# Mutating a minibinder against mitomycin resistance protein McrB

The target was the bacterial mitomycin resistance protein McrB.

Target sequence: MSVKKNLSDLKNVGKATLRDLDILGIHSVDELVHEDATHLFEQLEKLTGKHHDPCMWDVFAAIIHEAKTGEPTSWWAWTAQRKILQKTGKLTHSSFGGRILKFM

Starting binder: SKAEKAAIKEARNLLEPADDMKEMVNSGDDADFIEMAAKQMIAALEKLAKKVKNDDLRKQLKKKRKQLKKHLKKRLKKLKQ

The predicted pose of the binder on its target:
């Protein structure tokens, strides 16, 4: 039997983050390995139809990093990177879009 | 020292996120996310305040921790009502 990690075993993943990952269709640590934090954040806003706190990007970056490398980090280690993306306009899909498509 | 340099860097990286978290505790909507994130940050602020020897930075860490604890306690009290 291979060693399996539940999403809830990741640092920074509590009930709210599990709910959000479920909305995003992500149910395993292996699925996180291929993800991008900016994509997840923007997709979550699209799917829920609302803006989310920006530090949720930091949480997504931290758990993706842990999934890829095994290294747990505090989510605020990623805040500076997130703020650079915001200042350069790279965090959102575009200044006009990102919230247009809803599947529910 | 090397250990002191690392602690100072970590503490400086935490100051702005701590201000952001205080605002989120006061006005954010996701109660479970906010409680989890705020508690992690409060613990980290306490730990770093014990490691950092620079008096000004240590005082800032203690102040951020106190403010965040007060706002979180106030928020949690309102949620019970």
């Amino acid at each position: 039997m291979s060693v399996k990690k539940n999403l809830s075993d990741l640092k920074n993943v509590g009930k709210a983050t599990l709910r959000d990952l479920d909305i995003l269709g992500i149910h395993s640590v292996d699925e996180l390995v291929h993800e991008d934090a900016t994509h997840l954040f923007e997709q979550l806003e699209k799917l829920t139809g609302k803006h989310h706190d920006p530090c949720m990007w930091d949480v997504f970056a931290a758990i993706i990093h842990e999934a890829k490398t095994g290294e747990p980090t505090s989510w605020w280690a990623w805040t500076a990177q997130r703020k650079i993306l915001q200042k350069t306009g790279k965090l959102t899909h575009s200044s006009f879009g990102g919230r247009i498509l809803k599947f529910m | 020292s090397k250990a002191e340099k690392a602690a100072i860097k970590e503490a400086r990286n935490l100051l702005e996120p701590a201000d952001d978290m205080k605002e989120m505790v006061n006005s954010g909507d996701d109660a479970d996310f906010i409680e989890m994130a705020a508690k992690q940050m409060i613990a980290a602020l306490e730990k770093l305040a014990k490691k950092v020897k620079n008096d000004d930075l240590r005082k800032q860490l203690k102040k951020k921790r106190k403010q965040l604890k007060k706002h979180l306690k106030k928020r949690l009290k309102k949620l019970k009502q």

All structures and binding outcomes described here were predicted by computation, not measured in experiments.

## Step 1: M36F

Binder M36, on helix 2, only grazed target N12. With phenylalanine there, the modelled interface improved greatly, and this became the working design. The ring lay against target N12, V13 and G14, probably covering that loop better than a flexible methionine. Binder Q40 also gained a hydrogen bond to target N12, and binder D32 met target K15.

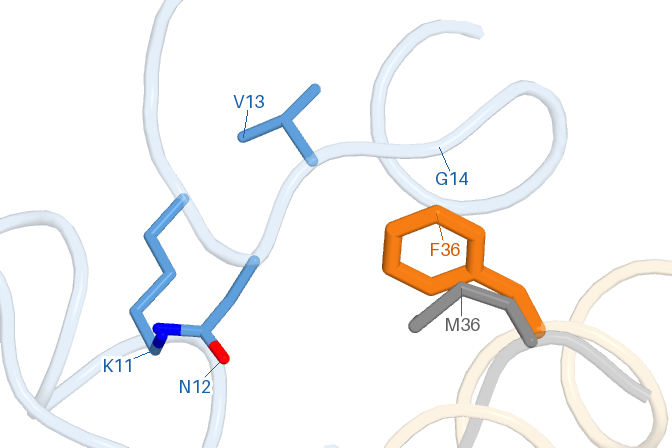
M36F beside target K11 to G14, with the old side chain gray, the new one orange and target residues blue. These views use one predicted model apiece and draw its polar contacts as dashes; the text goes by what most predictions agree on, which may be fewer bonds.

## Step 2: P17A and F36Y

Binder P17, on helix 1, rested on target W76, while binder F36 covered target N12 to G14. Predicted affinity was essentially unchanged, and neither mutation was kept. The alanine touched target W75 and W76, and the tyrosine preserved the loop contacts, suggesting that either aromatic ring fitted.

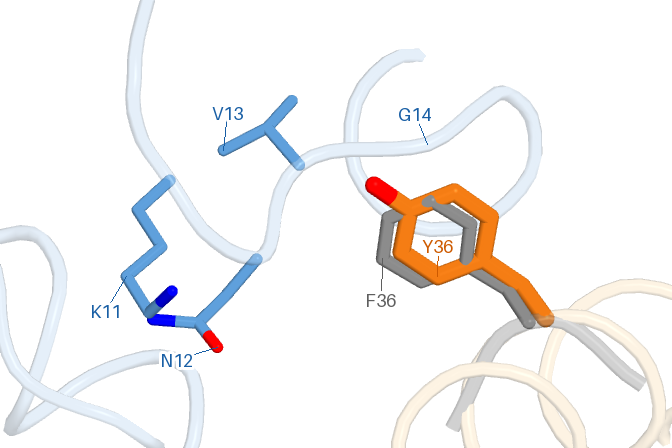
F36Y beside target K11, N12, V13 and G14.

## Step 3: L14P

Binder L14, on helix 1, packed against target W76. The modelled interface deteriorated with proline, so leucine stayed. Proline scarcely reached the tryptophan, and binder Q40 lost its hydrogen bond to target N12. Reduced hydrophobic contact was a likely cause, perhaps compounded by helix strain.

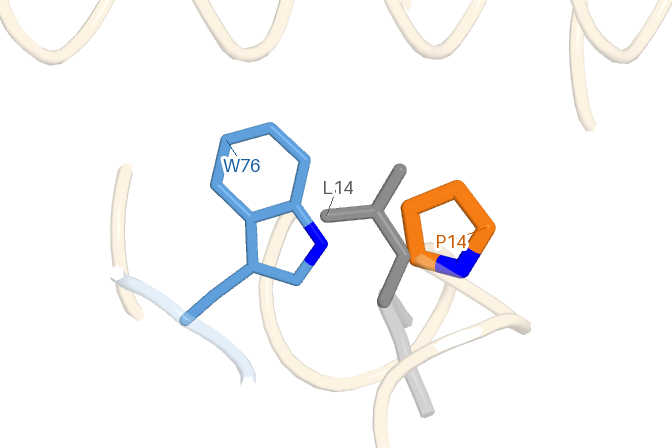
L14P beside target W76.

## Step 4: K39N

Binder K39, on helix 2, had no lasting contact with the target. The mutation left predicted affinity about level and was dropped. Asparagine found no partner either, which probably explained the indifference.

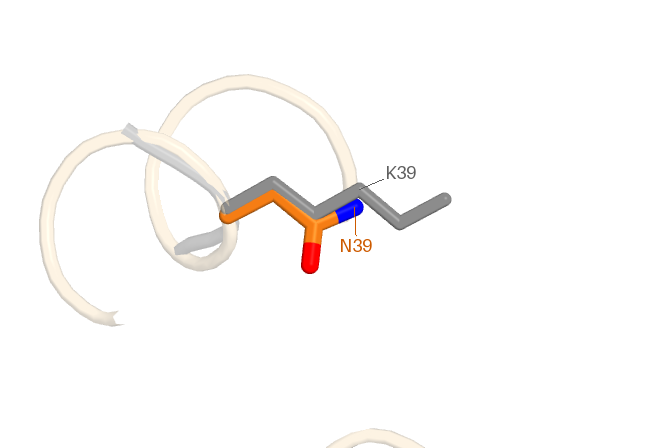
K39N, with no target residue near enough to draw.

## Step 5: D55K

Binder D55 sat on helix 3 without engaging the target. Reversing its charge made little difference to the modelled interface, and the working design stood. Lysine was equally disengaged, although binder M24 lost contact with target P54.

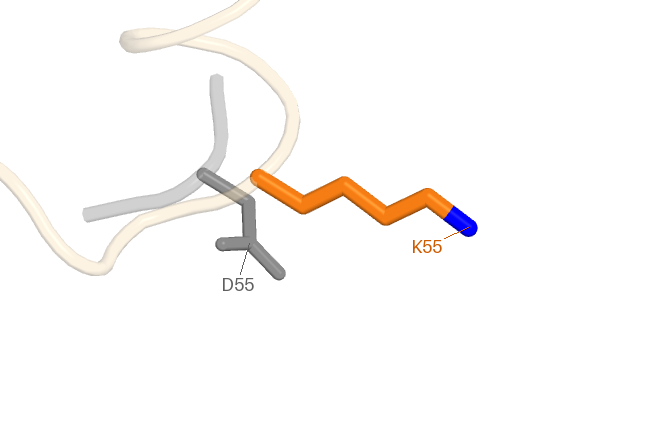
D55K, with no target residue within drawing range.

## Step 6: M21V and G28K

Binder M21, on helix 1, leaned on target W75, and binder loop residue G28 brushed target D53. Predicted affinity was lower, and the pair was discarded. Valine still reached target W75, but lysine made no stable contact. Binder D30 lost its salt bridge to target R19, while binder D29 gained one to target K50. Either the shorter side chain or the altered loop could have been responsible.

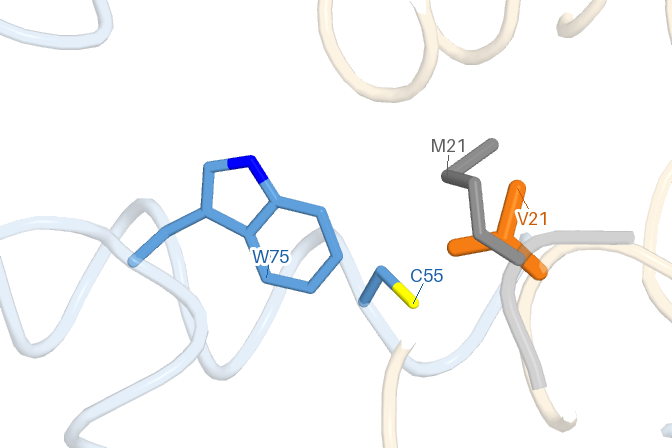
M21V beside target C55 and W75.

## Step 7: F36I and A37G

Binder F36 lay along target N12 to G14, and its neighbour A37 touched target W75. The modelled interface deteriorated sharply, so both were retained. Isoleucine lost hold of the loop, glycine only skimmed target W75 and W76, and salt bridges to target K15 and R19 disappeared. Losing the ring and loosening helix 2 may both have contributed.

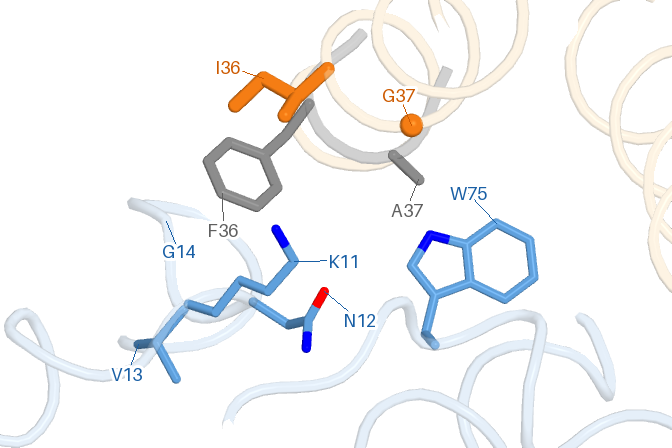
F36I and A37G beside target K11 to G14 and W75.

## Step 8: A37P

Binder A37 sat against target W75. Predicted affinity was higher with proline, which joined the working design. It kept that packing and added a backbone hydrogen bond to the same tryptophan. Binder D32 switched its salt bridge from target K15 to R19, and binder I34 reached target D53. Proline is often tolerated early in a helix, and here it may have positioned the backbone favorably.

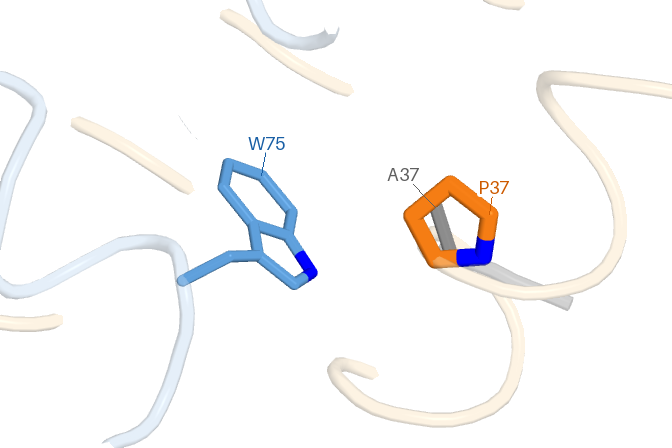
A37P beside target W75.

## Step 9: E16W and F36Q

Binder E16, on helix 1, formed a salt bridge with target K83, and binder F36 covered target N12 to G14. Together the mutations gave much lower predicted affinity and were rejected. Tryptophan packed against target T79, A80 and K83, while glutamine hydrogen-bonded to the backbone of target G14. Losing the phenylalanine ring was a plausible cause, as in step 7, though neither step isolated it.

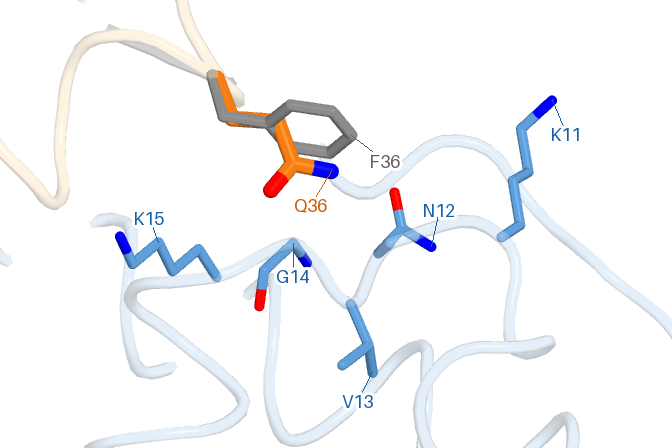
F36Q beside target K11 to K15.

## Step 10: L14K and D29E

Binder L14 rested on target W76, while binder loop residue D29 lightly touched target H51 and H52's neighbour D53. The modelled interface deteriorated, and neither mutation was adopted. Glutamate made backbone hydrogen bonds to target K50 and D53 and packed against target H51 and H52, but lysine hardly met the tryptophan. Echoing step 3, losing leucine's packing probably outweighed the gains.

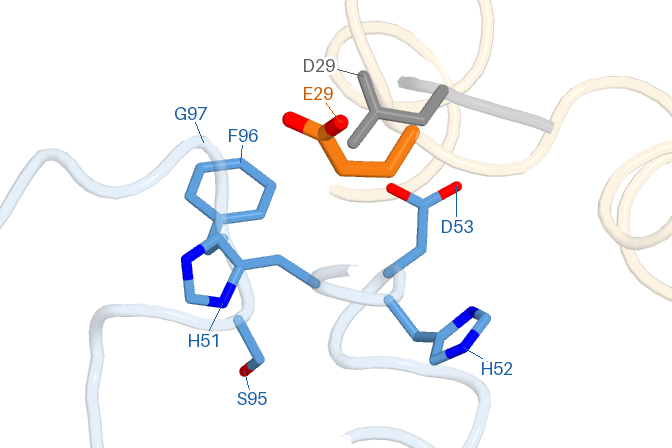
D29E beside target H51 to D53 and S95 to G97.

## Step 11: M41R

Binder M41, on helix 2, contacted both target W75 and W76. Predicted affinity was far lower with arginine, so methionine remained. The variant could not be placed reliably on the target, leaving its contacts unknown. Burying a charge in this hydrophobic patch was presumably costly.

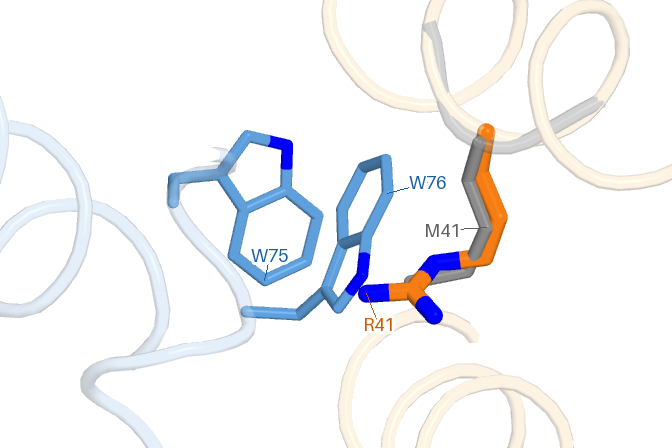
M41R laid onto the earlier design's pose, beside target W75 and W76.

## Step 12: S27L and I34N

Binder S27, on helix 1, had no consistent partner, and binder I34, on helix 2, touched target D53. The modelled interface deteriorated severely, and the pair was set aside. The binder shifted, with leucine meeting target D53 and asparagine packing against target A16 and M56 while hydrogen-bonding to target T17 and D20. Binder E16 and D32 lost their salt bridges. The new placement seemed poorer, but either mutation could have caused it.

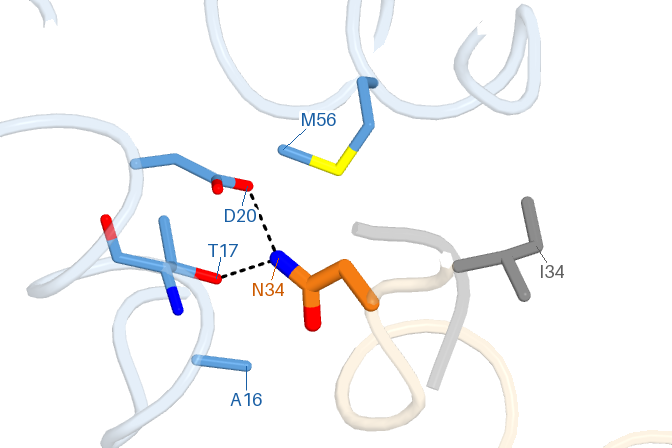
I34N beside target A16, T17, D20 and M56, with the old binder laid onto the new pose.

## Step 13: F33I

Binder F33, on helix 2, nestled among target D53, C55, M56 and V59. Isoleucine gave much lower predicted affinity and was not kept. It reached only target A16 and M56, suggesting that a shorter, branched side chain could not fill this largely hydrophobic site.

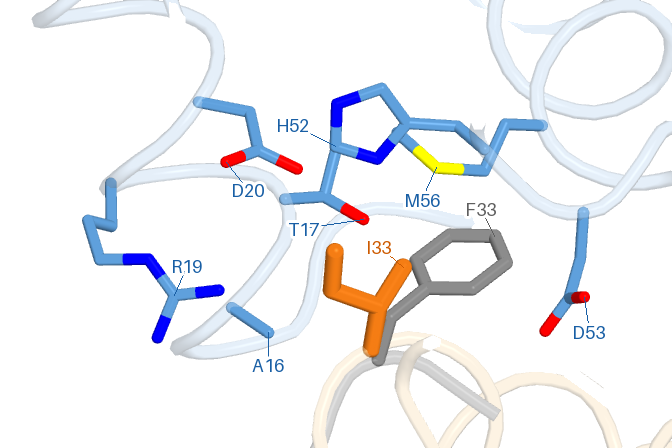
F33I among target residues including A16, D53 and M56.

## Step 14: P17L and D55K

Binder P17 touched target W76, whereas binder D55 had no target partner. The modelled interface improved, and both mutations entered the working design. Leucine spanned target W76 and T79, while lysine remained unengaged. Binder D29 and D30 gained backbone hydrogen bonds to target D53, and binder D30 paired with target K50, although binder E16 lost its salt bridge. Since D55K alone had changed little, leucine's broader packing was the likelier cause.

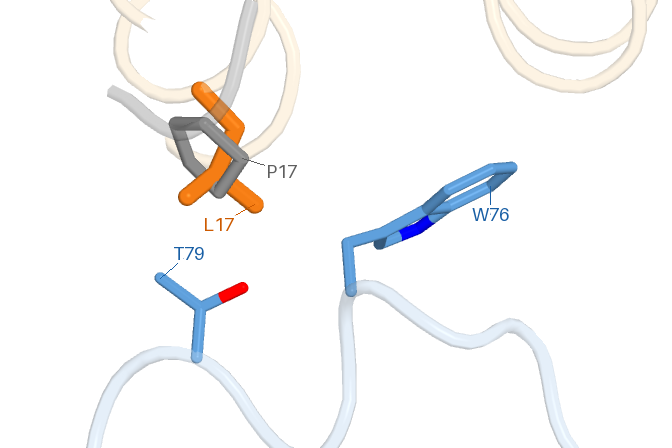
P17L beside target W76 and T79.

## Step 15: D30Y

Binder loop residue D30 formed a salt bridge with target K50 and hydrogen bonds with target H52 and D53. Predicted affinity came out lower, so aspartate stayed. Tyrosine hydrogen-bonded to target R19 and D20 and packed against target D20, K50, H52 and M56. These contacts apparently did not repay the loss of the aspartate's polar network.

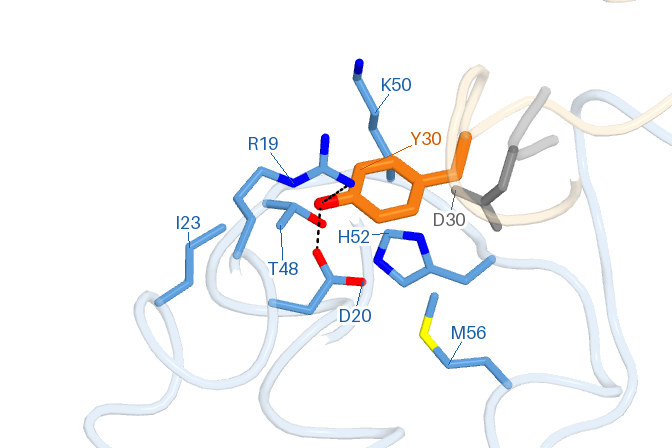
D30Y among target residues including R19, D20, K50, H52 and M56.

## Step 16: M21F

Binder M21 lay against target W75. With phenylalanine the modelled interface deteriorated, leaving the working design unchanged. The ring kept that contact and added target C55, but binder D29 lost its hold on target H51 and D53. The contacts alone did not explain the result, though a rigid ring may have fitted less comfortably than methionine.

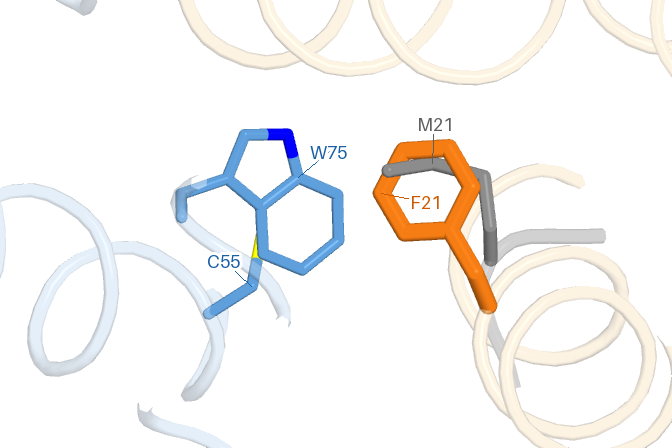
M21F beside target C55 and W75.

## Step 17: M24V and G28S

Binder M24, on helix 1, packed against target P54 and C55, and binder G28 grazed target D53. Predicted affinity barely moved, and neither mutation was carried forward. Valine touched target D53 and P54, and serine hydrogen-bonded to target D53. Binder D29 lost the same contacts as in step 16, so that loss was either minor or offset here.

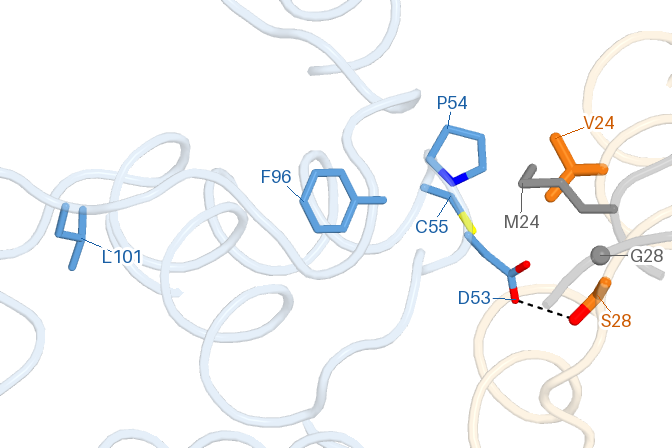
M24V and G28S beside target D53, P54, C55, F96 and L101.

## Step 18: M21F and S27K

Binder M21 rested on target W75, and binder S27 now brushed target R99. Predicted affinity was lower, and both mutations were dropped. Phenylalanine again met target C55 and W75, while lysine found no lasting partner. The resemblance to step 16 pointed to M21F as the cause.

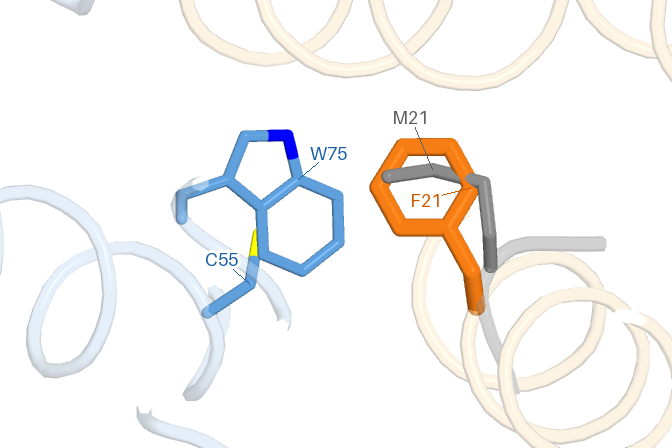
M21F in the double mutant, beside target C55 and W75.

## The resulting design

The best design carried M36F, A37P, P17L and D55K. Its interface was confidently modelled, and its predicted affinity was far higher than at the start.

Final binder: SKAEKAAIKEARNLLELADDMKEMVNSGDDADFIEFPAKQMIAALEKLAKKVKNKDLRKQLKKKRKQLKKHLKKRLKKLKQ

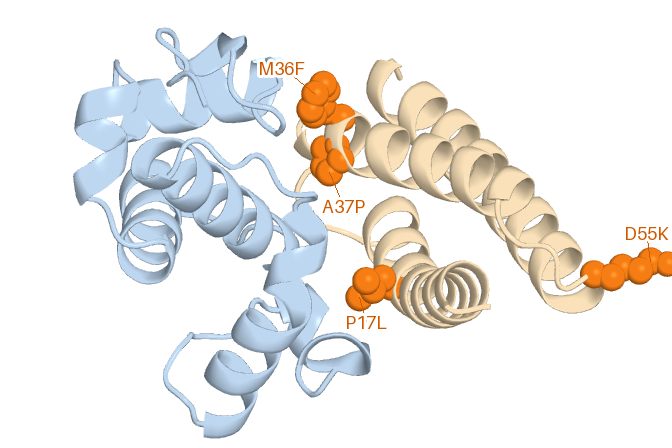
The whole final complex, with the target pale blue, the binder pale orange and the mutated side chains as orange spheres.

The predictions favored hydrophobic cover over target W75 and W76, supplied by leucines at binder positions 14 and 17, methionines at 21 and 41, and proline at 37. They also favored two aromatic anchors: phenylalanine at binder position 33 against target C55, M56 and V59, and phenylalanine, or probably tyrosine, at binder position 36 over target N12 to G14. Aspartate at binder position 30 suited target K50 and H52, while binder positions 39 and 55 mattered little.

The binder changes to avoid, according to these predictions, were arginine at 41, a smaller branched residue at 33, proline at 14, and bulky rings at 21 or 30. Paired mutations also argued, less directly, against lysine at 14 and against giving up the aromatic ring at 36.